# Shaping a nanobody against an M15 family metallopeptidase

The surface this nanobody covers runs from the exposed edge of a β-strand, across an aromatic patch, to a helix bearing a histidine and a lysine. It belongs to an M15 family metallopeptidase from Verrucomicrobiota.

Target sequence: MPPVEEAKQVVSVGSDVFGREVFLSPPTARAWHRLHRAAKCEGVHPLLISGFRSFSHQVKIVTRKLRAGQSLEDILRVSAYPGHSEHHAGTALDLGSPQAEPLSEAFEHTPEFNWLTAQASEFGFTLSYPRKNERGIAFEPWHWNYTGPAT

Starting nanobody: DVQLVESGGGLVQPGGSLRLSCAASGFISSNGAMGWFRQAPGKEREFIGAITLRSGRLFYAVSEWGRFTISRDNSKNTLYLQMNSLRPEDTAVYYCAAADDDDYVEEEYFDYWGQGTLVTVSS

Every structure here, and every verdict on whether a change helps, harms or preserves binding, is computed rather than measured. Numbering is sequential along each chain, with no antibody scheme, and residues belong to the binder unless marked as the target's.

At the start, L58 and Y60 pair backbone to backbone with the target's strand edge, while F47, F59 and V105 gather around target F23. CDR3 also reaches target R20, H57 and K60. Each step modifies the best design so far, called the template, and is compared with it.

## D103K/Y104L/Y109N

Is predicted binding stronger or weaker with D103K/Y104L/Y109N? Weaker.

In CDR3, D103 gives up its salt bridge to target K60, and Y104 its hydrogen bonds and packing with target R20 and H57. Y109 has only a glancing contact to lose. Other contacts go too, including the D101 bridge to target K60. Charge reversal and the missing ring at 104 are both plausible causes.

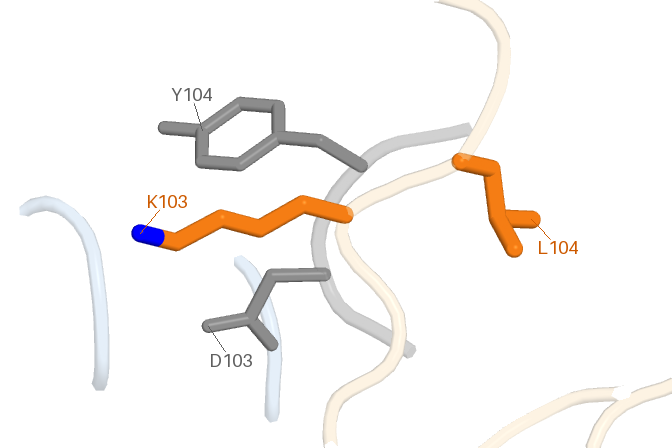
D103K and Y104L, with the old binder laid onto the new pose, old side chains gray and new ones orange; target residues, blue in close-ups, are too distant to appear here. Dashes in these pictures mark polar contacts in a single prediction; the text follows the consensus of the predictions, so the two can differ.

## Y104D

Could you say whether Y104D is a favourable change? It is predicted to be unfavourable.

The tyrosine lies against target R20 and H57 and hydrogen-bonds to both, whereas aspartate holds neither. An acid might seem a good partner for arginine, but this one is probably too short, and it lacks the ring's broad face.

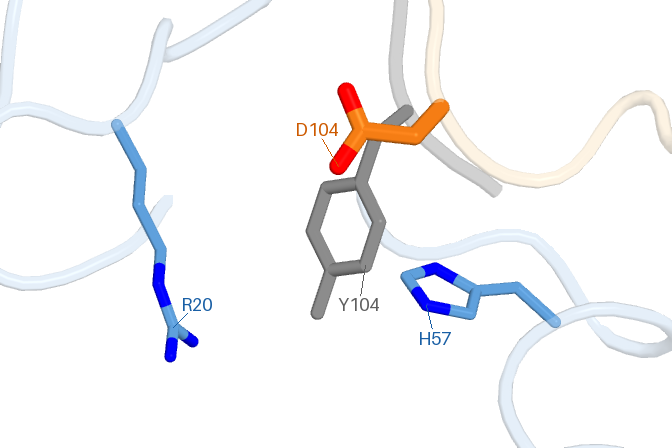
Y104D beside target R20 and H57.

## V105L/E106Y

Does V105L/E106Y leave binding unchanged? No, predicted binding falls sharply.

In the template, V105 rests on target F23, while E106 lies along target R20 and hydrogen-bonds to the backbone of target E21. The variant cannot be placed reliably. Bulkier side chains may crowd this part of CDR3, though there are no dependable contacts to confirm it.

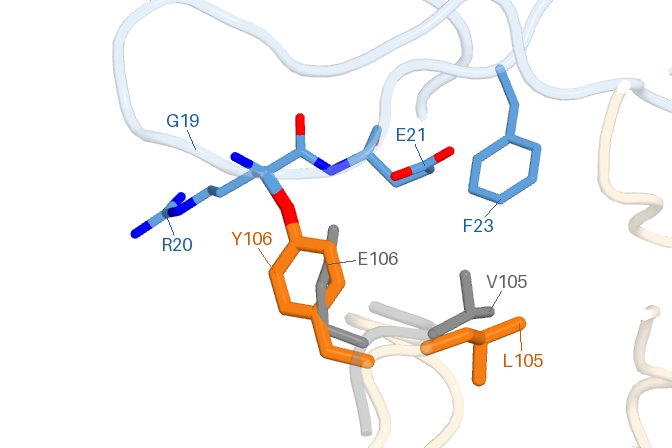
V105L and E106Y with target G19, R20, E21 and F23.

## S55G

Which word fits the modelled binding of S55G, stronger or weaker? Neither; it is about equal.

This CDR2 position makes no lasting contact as serine or glycine, so the hydroxyl appears dispensable. The template keeps its serine.

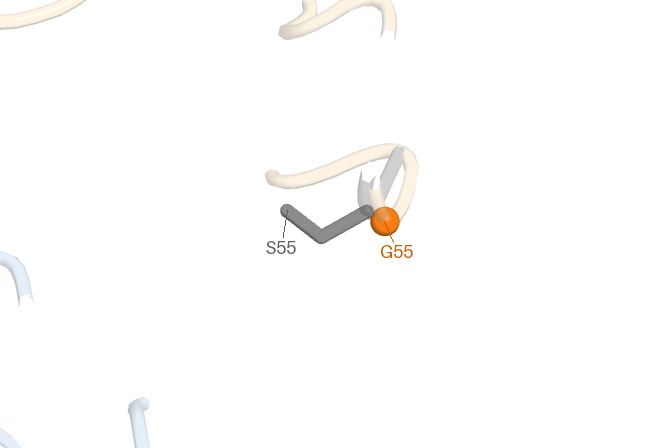
S55G, with no target residue near enough to draw.

## R57K/D103T/Y109F

Would you call R57K/D103T/Y109F favourable? The prediction is strongly unfavourable.

In CDR2, R57 forms a salt bridge with target E6 and lies against target A7, K8 and F52. Lysine keeps the charge but lacks arginine's flat tip, threonine removes an acid facing target K60, and phenylalanine drops a hydroxyl near target R20. No trustworthy pose emerges, and the blame cannot be divided.

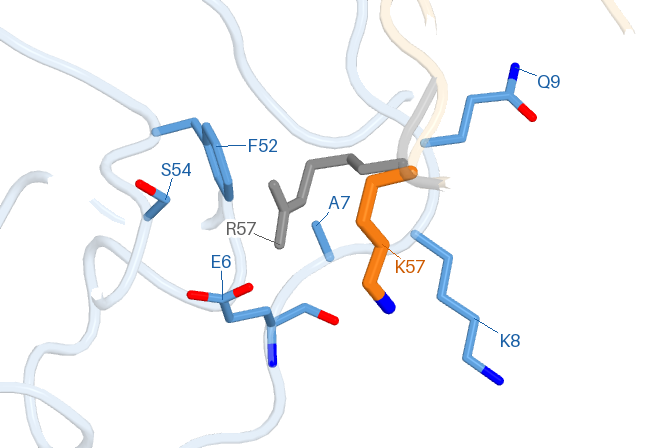
R57K laid onto the earlier pose, with target E6, A7, K8, Q9, F52 and S54.

## A33L/S55G/D103Y

Does binding stay the same with A33L/S55G/D103Y? No, it is predicted to rise, and this variant becomes the template.

Y103 trades a salt bridge for packing along target S56, H57 and K60. D102 gains hydrogen bonds to target S54 and S56, although D101 loses its bridge to target K60. Neither G55 nor L33, in CDR1, holds the target. A broader fit against the helix may help, but no single change can claim the gain.

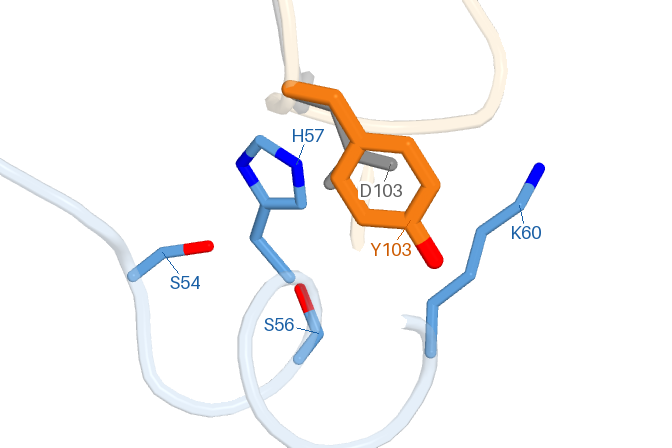
D103Y with target S54, S56, H57 and K60.

## L58Y/Y103L/Y104W

Should we expect stronger or weaker binding from L58Y/Y103L/Y104W? Much weaker, by the computation.

Y58 preserves the strand pairing, and W104 still meets target R20 and H57, though without tyrosine's hydrogen bond to the histidine. L103 no longer reaches target S56, and D102 loses its bond to target S54. These losses may outweigh the new packing of W65 on target V11 and P26.

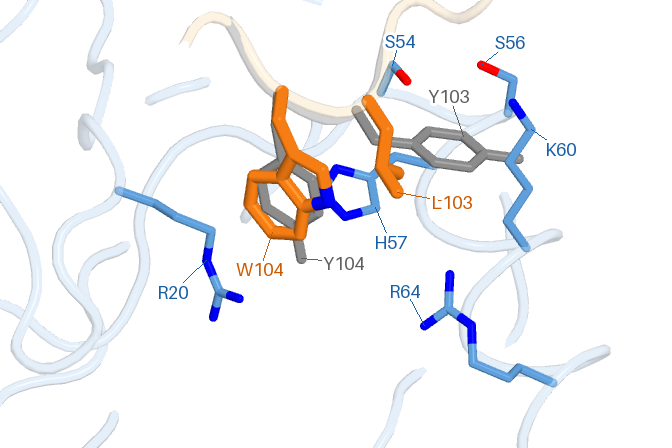
Y103L and Y104W with target R20, S54, S56, H57, K60 and R64.

## L58K/Y103F

Is L58K/Y103F good for binding? No, it is modelled as highly unfavourable.

K58 keeps the backbone bonds to target K8 and V10 but loses leucine's packing on target Q9. F103 touches the same helix residues as tyrosine. The lost packing, added charge or missing hydroxyl could each matter, but such modest contact differences hardly explain so large a drop.

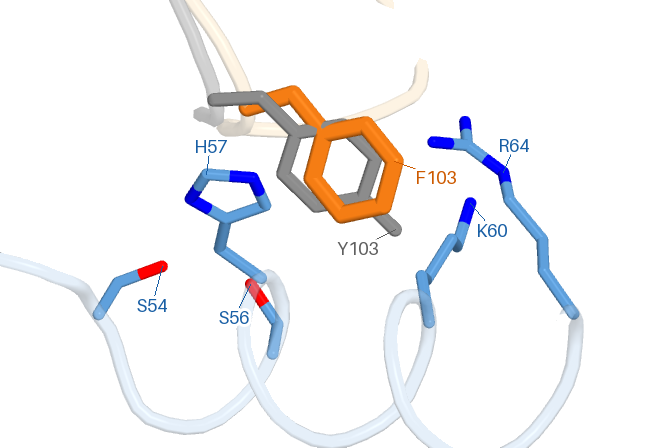
Y103F with target S54, S56, H57, K60 and R64.

## D102G/Y104S/E106Y

Is binding unaffected by D102G/Y104S/E106Y? No, computed binding drops steeply.

Three CDR3 side chains are replaced at once: D102, which bonds to target S54 and S56; Y104, which spans target R20 and H57; and E106, which bonds to the backbone of target E21. The variant finds no convincing position, perhaps because the loop loses too many supports.

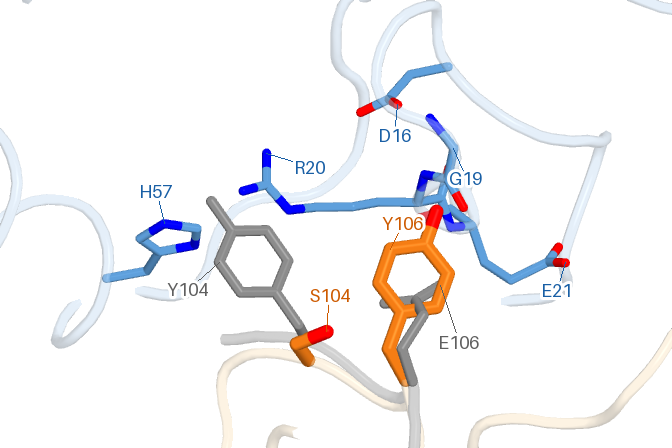
Y104S and E106Y laid onto the earlier pose, with target D16, G19, R20, E21 and H57.

## R57H/V105W/E106Q

Stronger or weaker: where does R57H/V105W/E106Q land? Its predicted binding is far weaker.

The variant's placement is uncertain, so only the old contacts offer clues. Histidine is probably a poor substitute in the R57 salt bridge to target E6. Tryptophan may be too large for valine's place against target E21 and F23, and glutamine removes a negative charge beside target R20.

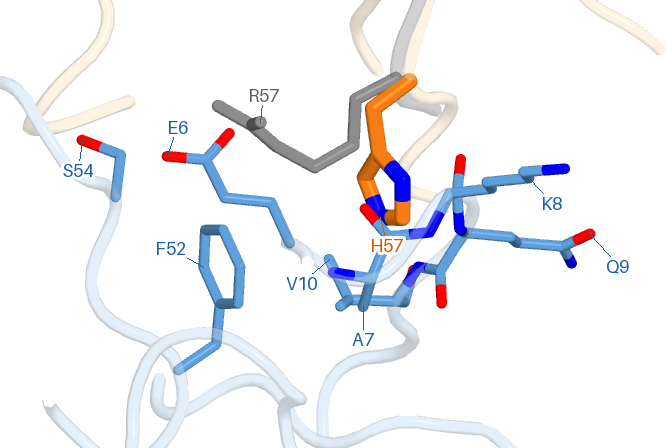
R57H laid onto the earlier pose, with target E6, A7, K8, Q9, V10, F52 and S54.

## D101N

Could you tell whether D101N helps? It is predicted to be neutral, and the template stays.

In this template, D101 has no stable contact for asparagine to disrupt. Nearby, Y103 shifts from target S56 and K60 toward target F52 and R53, and D102 loses its bond to target S54. The gains and losses apparently balance.

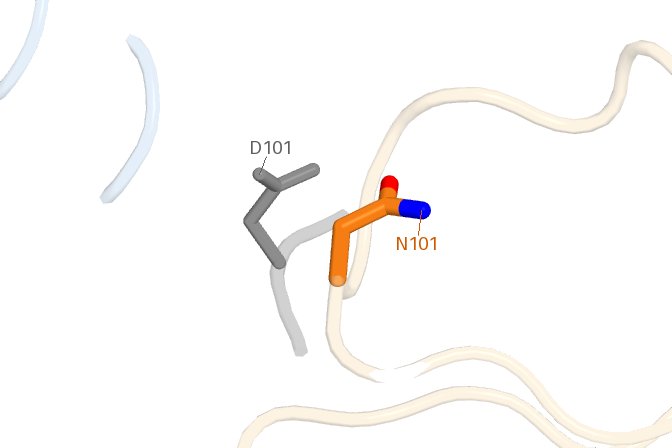
D101N, with no target residue close enough to show.

## Y103D/D111S

Does Y103D/D111S leave binding where it is? No, predicted binding goes up, and both changes enter the template.

Restoring D103 brings back its salt bridge to target K60, and D101 joins it on the same lysine. Framework V62 also gains contact with target S12. Position 111 stays off the target, so any contribution is presumably indirect. The paired acids are an appealing explanation, but this step does not separate the two changes.

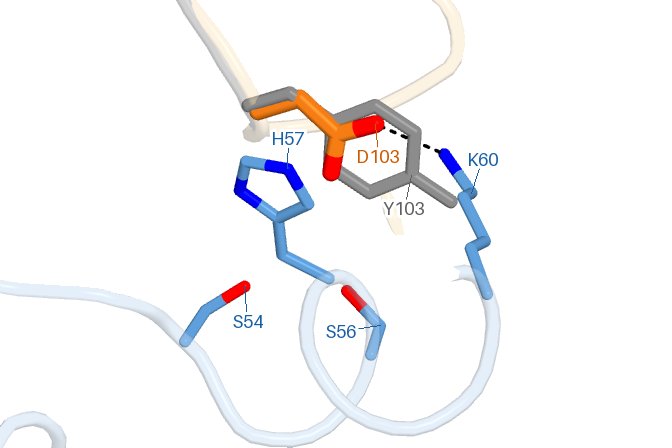
Y103D with target S54, S56, H57 and K60.

## Y104D with L33, G55 and S111

On this template, is Y104D stronger or weaker? Its modelled binding is far weaker.

Aspartate again abandons the ring's contacts with target R20 and H57. Its neighbours suffer too: D102 releases target S54, V105 leaves target E21, and E106 comes off target R20. The tyrosine may therefore help seat the surrounding loop.

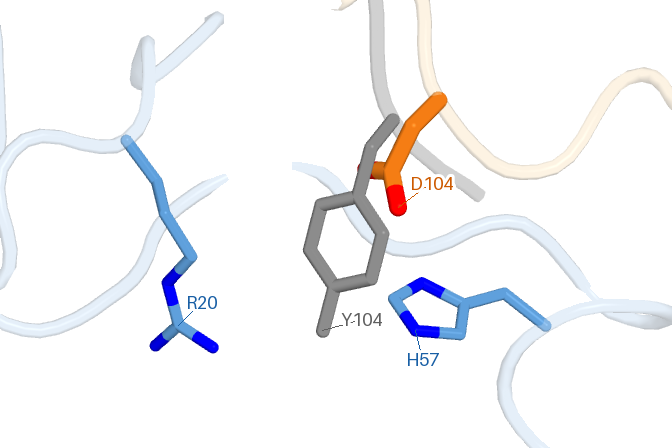
Y104D near target R20 and H57.

## G56L/Y104G

Would G56L/Y104G favour binding? No, it is computed to be very harmful.

Position 56 in CDR2 only grazes target K8, before and after. Glycine at 104 leaves no side chain to cover target R20 and H57, and D103 also loses its packing on that histidine. Given the results for Y104D alone, the missing ring is the likelier cause.

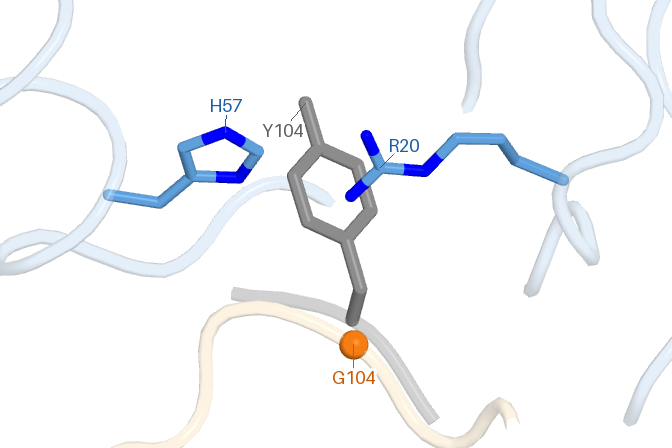
Y104G with target R20 and H57.

## D101N/S111D

Is binding preserved by D101N/S111D? No, it is predicted to fall.

D101 now has a salt bridge to target K60, which asparagine reduces to a faint touch. That may be why a change that is neutral on an earlier template accompanies a loss here. The returning D111, although it makes no stable contact, could also contribute.

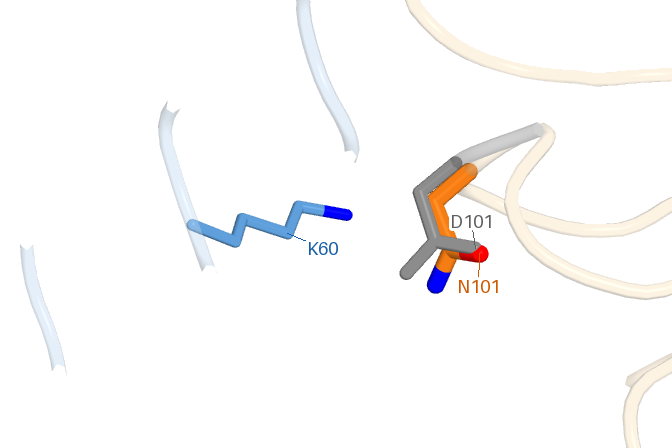
D101N beside target K60.

## T52S

Which describes the predicted binding of T52S, stronger or weaker? Stronger, so serine joins the template.

The change removes a methyl group in CDR2, and neither residue holds the target. The contacts do not explain the gain; an effect on loop shape is one possibility.

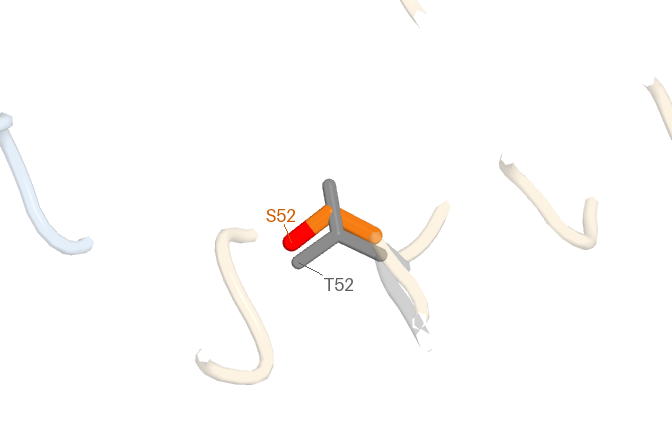
T52S, with no target residue within drawing distance.

## Y104D with S52

With S52 in place, could Y104D be favourable? No, the prediction is strongly unfavourable.

Tyrosine hydrogen-bonds to target R20 and rests against both it and target H57. Aspartate merely brushes the arginine, again suggesting that opposite charge cannot replace reach and shape here.

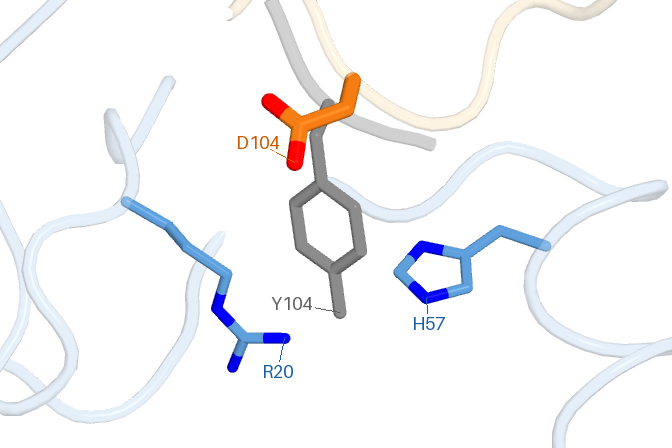
Y104D alongside target R20 and H57.

## F59W/V105P

Does binding hold steady with F59W/V105P? No, modelled binding falls a long way.

In CDR2, W59 retains phenylalanine's contacts with target V10, F23 and F52. P105 keeps target F23 but loses target E21, and D102 loses its bonds to target S54 and S56. Proline may distort CDR3, though a poorly fitting tryptophan cannot be excluded.

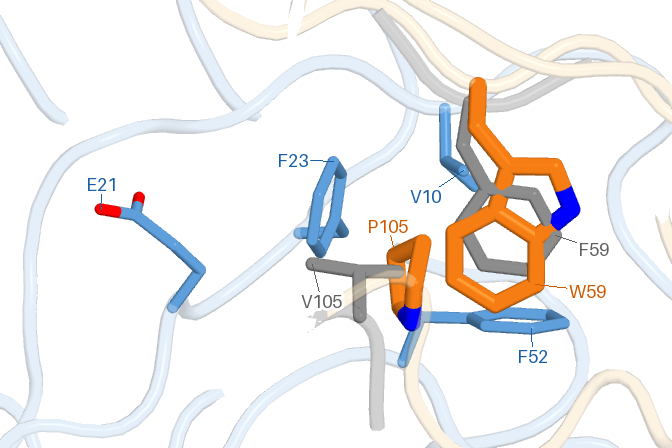
F59W and V105P with target V10, E21, F23 and F52.

## A33L/T52S/S55G/D111S

The best design is the template left by the T52S step. It carries A33L/T52S/S55G/D111S, with position 103 back at its original aspartate, and is predicted to bind far better than the start, through a confidently modelled interface. None of the four changed residues makes a stable target contact, so their benefit is presumably indirect.

Final nanobody: DVQLVESGGGLVQPGGSLRLSCAASGFISSNGLMGWFRQAPGKEREFIGAISLRGGRLFYAVSEWGRFTISRDNSKNTLYLQMNSLRPEDTAVYYCAAADDDDYVEEEYFSYWGQGTLVTVSS

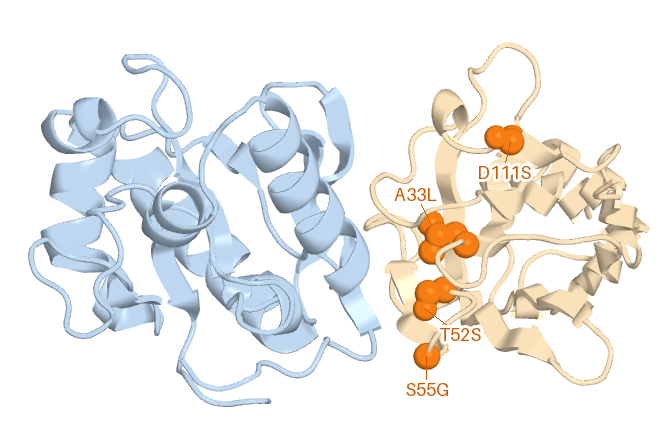
The final complex, with the target pale blue, the binder pale orange and side chains that differ from the start as orange spheres.

## What this target wants from a binder

Along the strand edge, the predictions favour backbone pairing from L58 and Y60 to target K8, V10 and S12, flanked by R57 bridging to target E6. Framework V62 and W65 extend the contact. Around target F23, they favour the aromatic F47 and F59 with a compact valine at 105.

In CDR3, the clearest preference is for tyrosine at 104, lying against target R20 and H57. The best design also places acids at 101 and 103 for target K60, D102 for target S54 and S56, E106 for the backbone of target E21, and Y109 for target R20. Position 103 has some latitude, since tyrosine there also appears in an improved design.

The predictions argue against replacing Y104, especially with a short side chain. They also caution against changing R57, L58, F59 or E106, or putting bulk or proline at 105, although that evidence comes only from combined changes. They favour keeping these contacts intact while exploring the residues around them.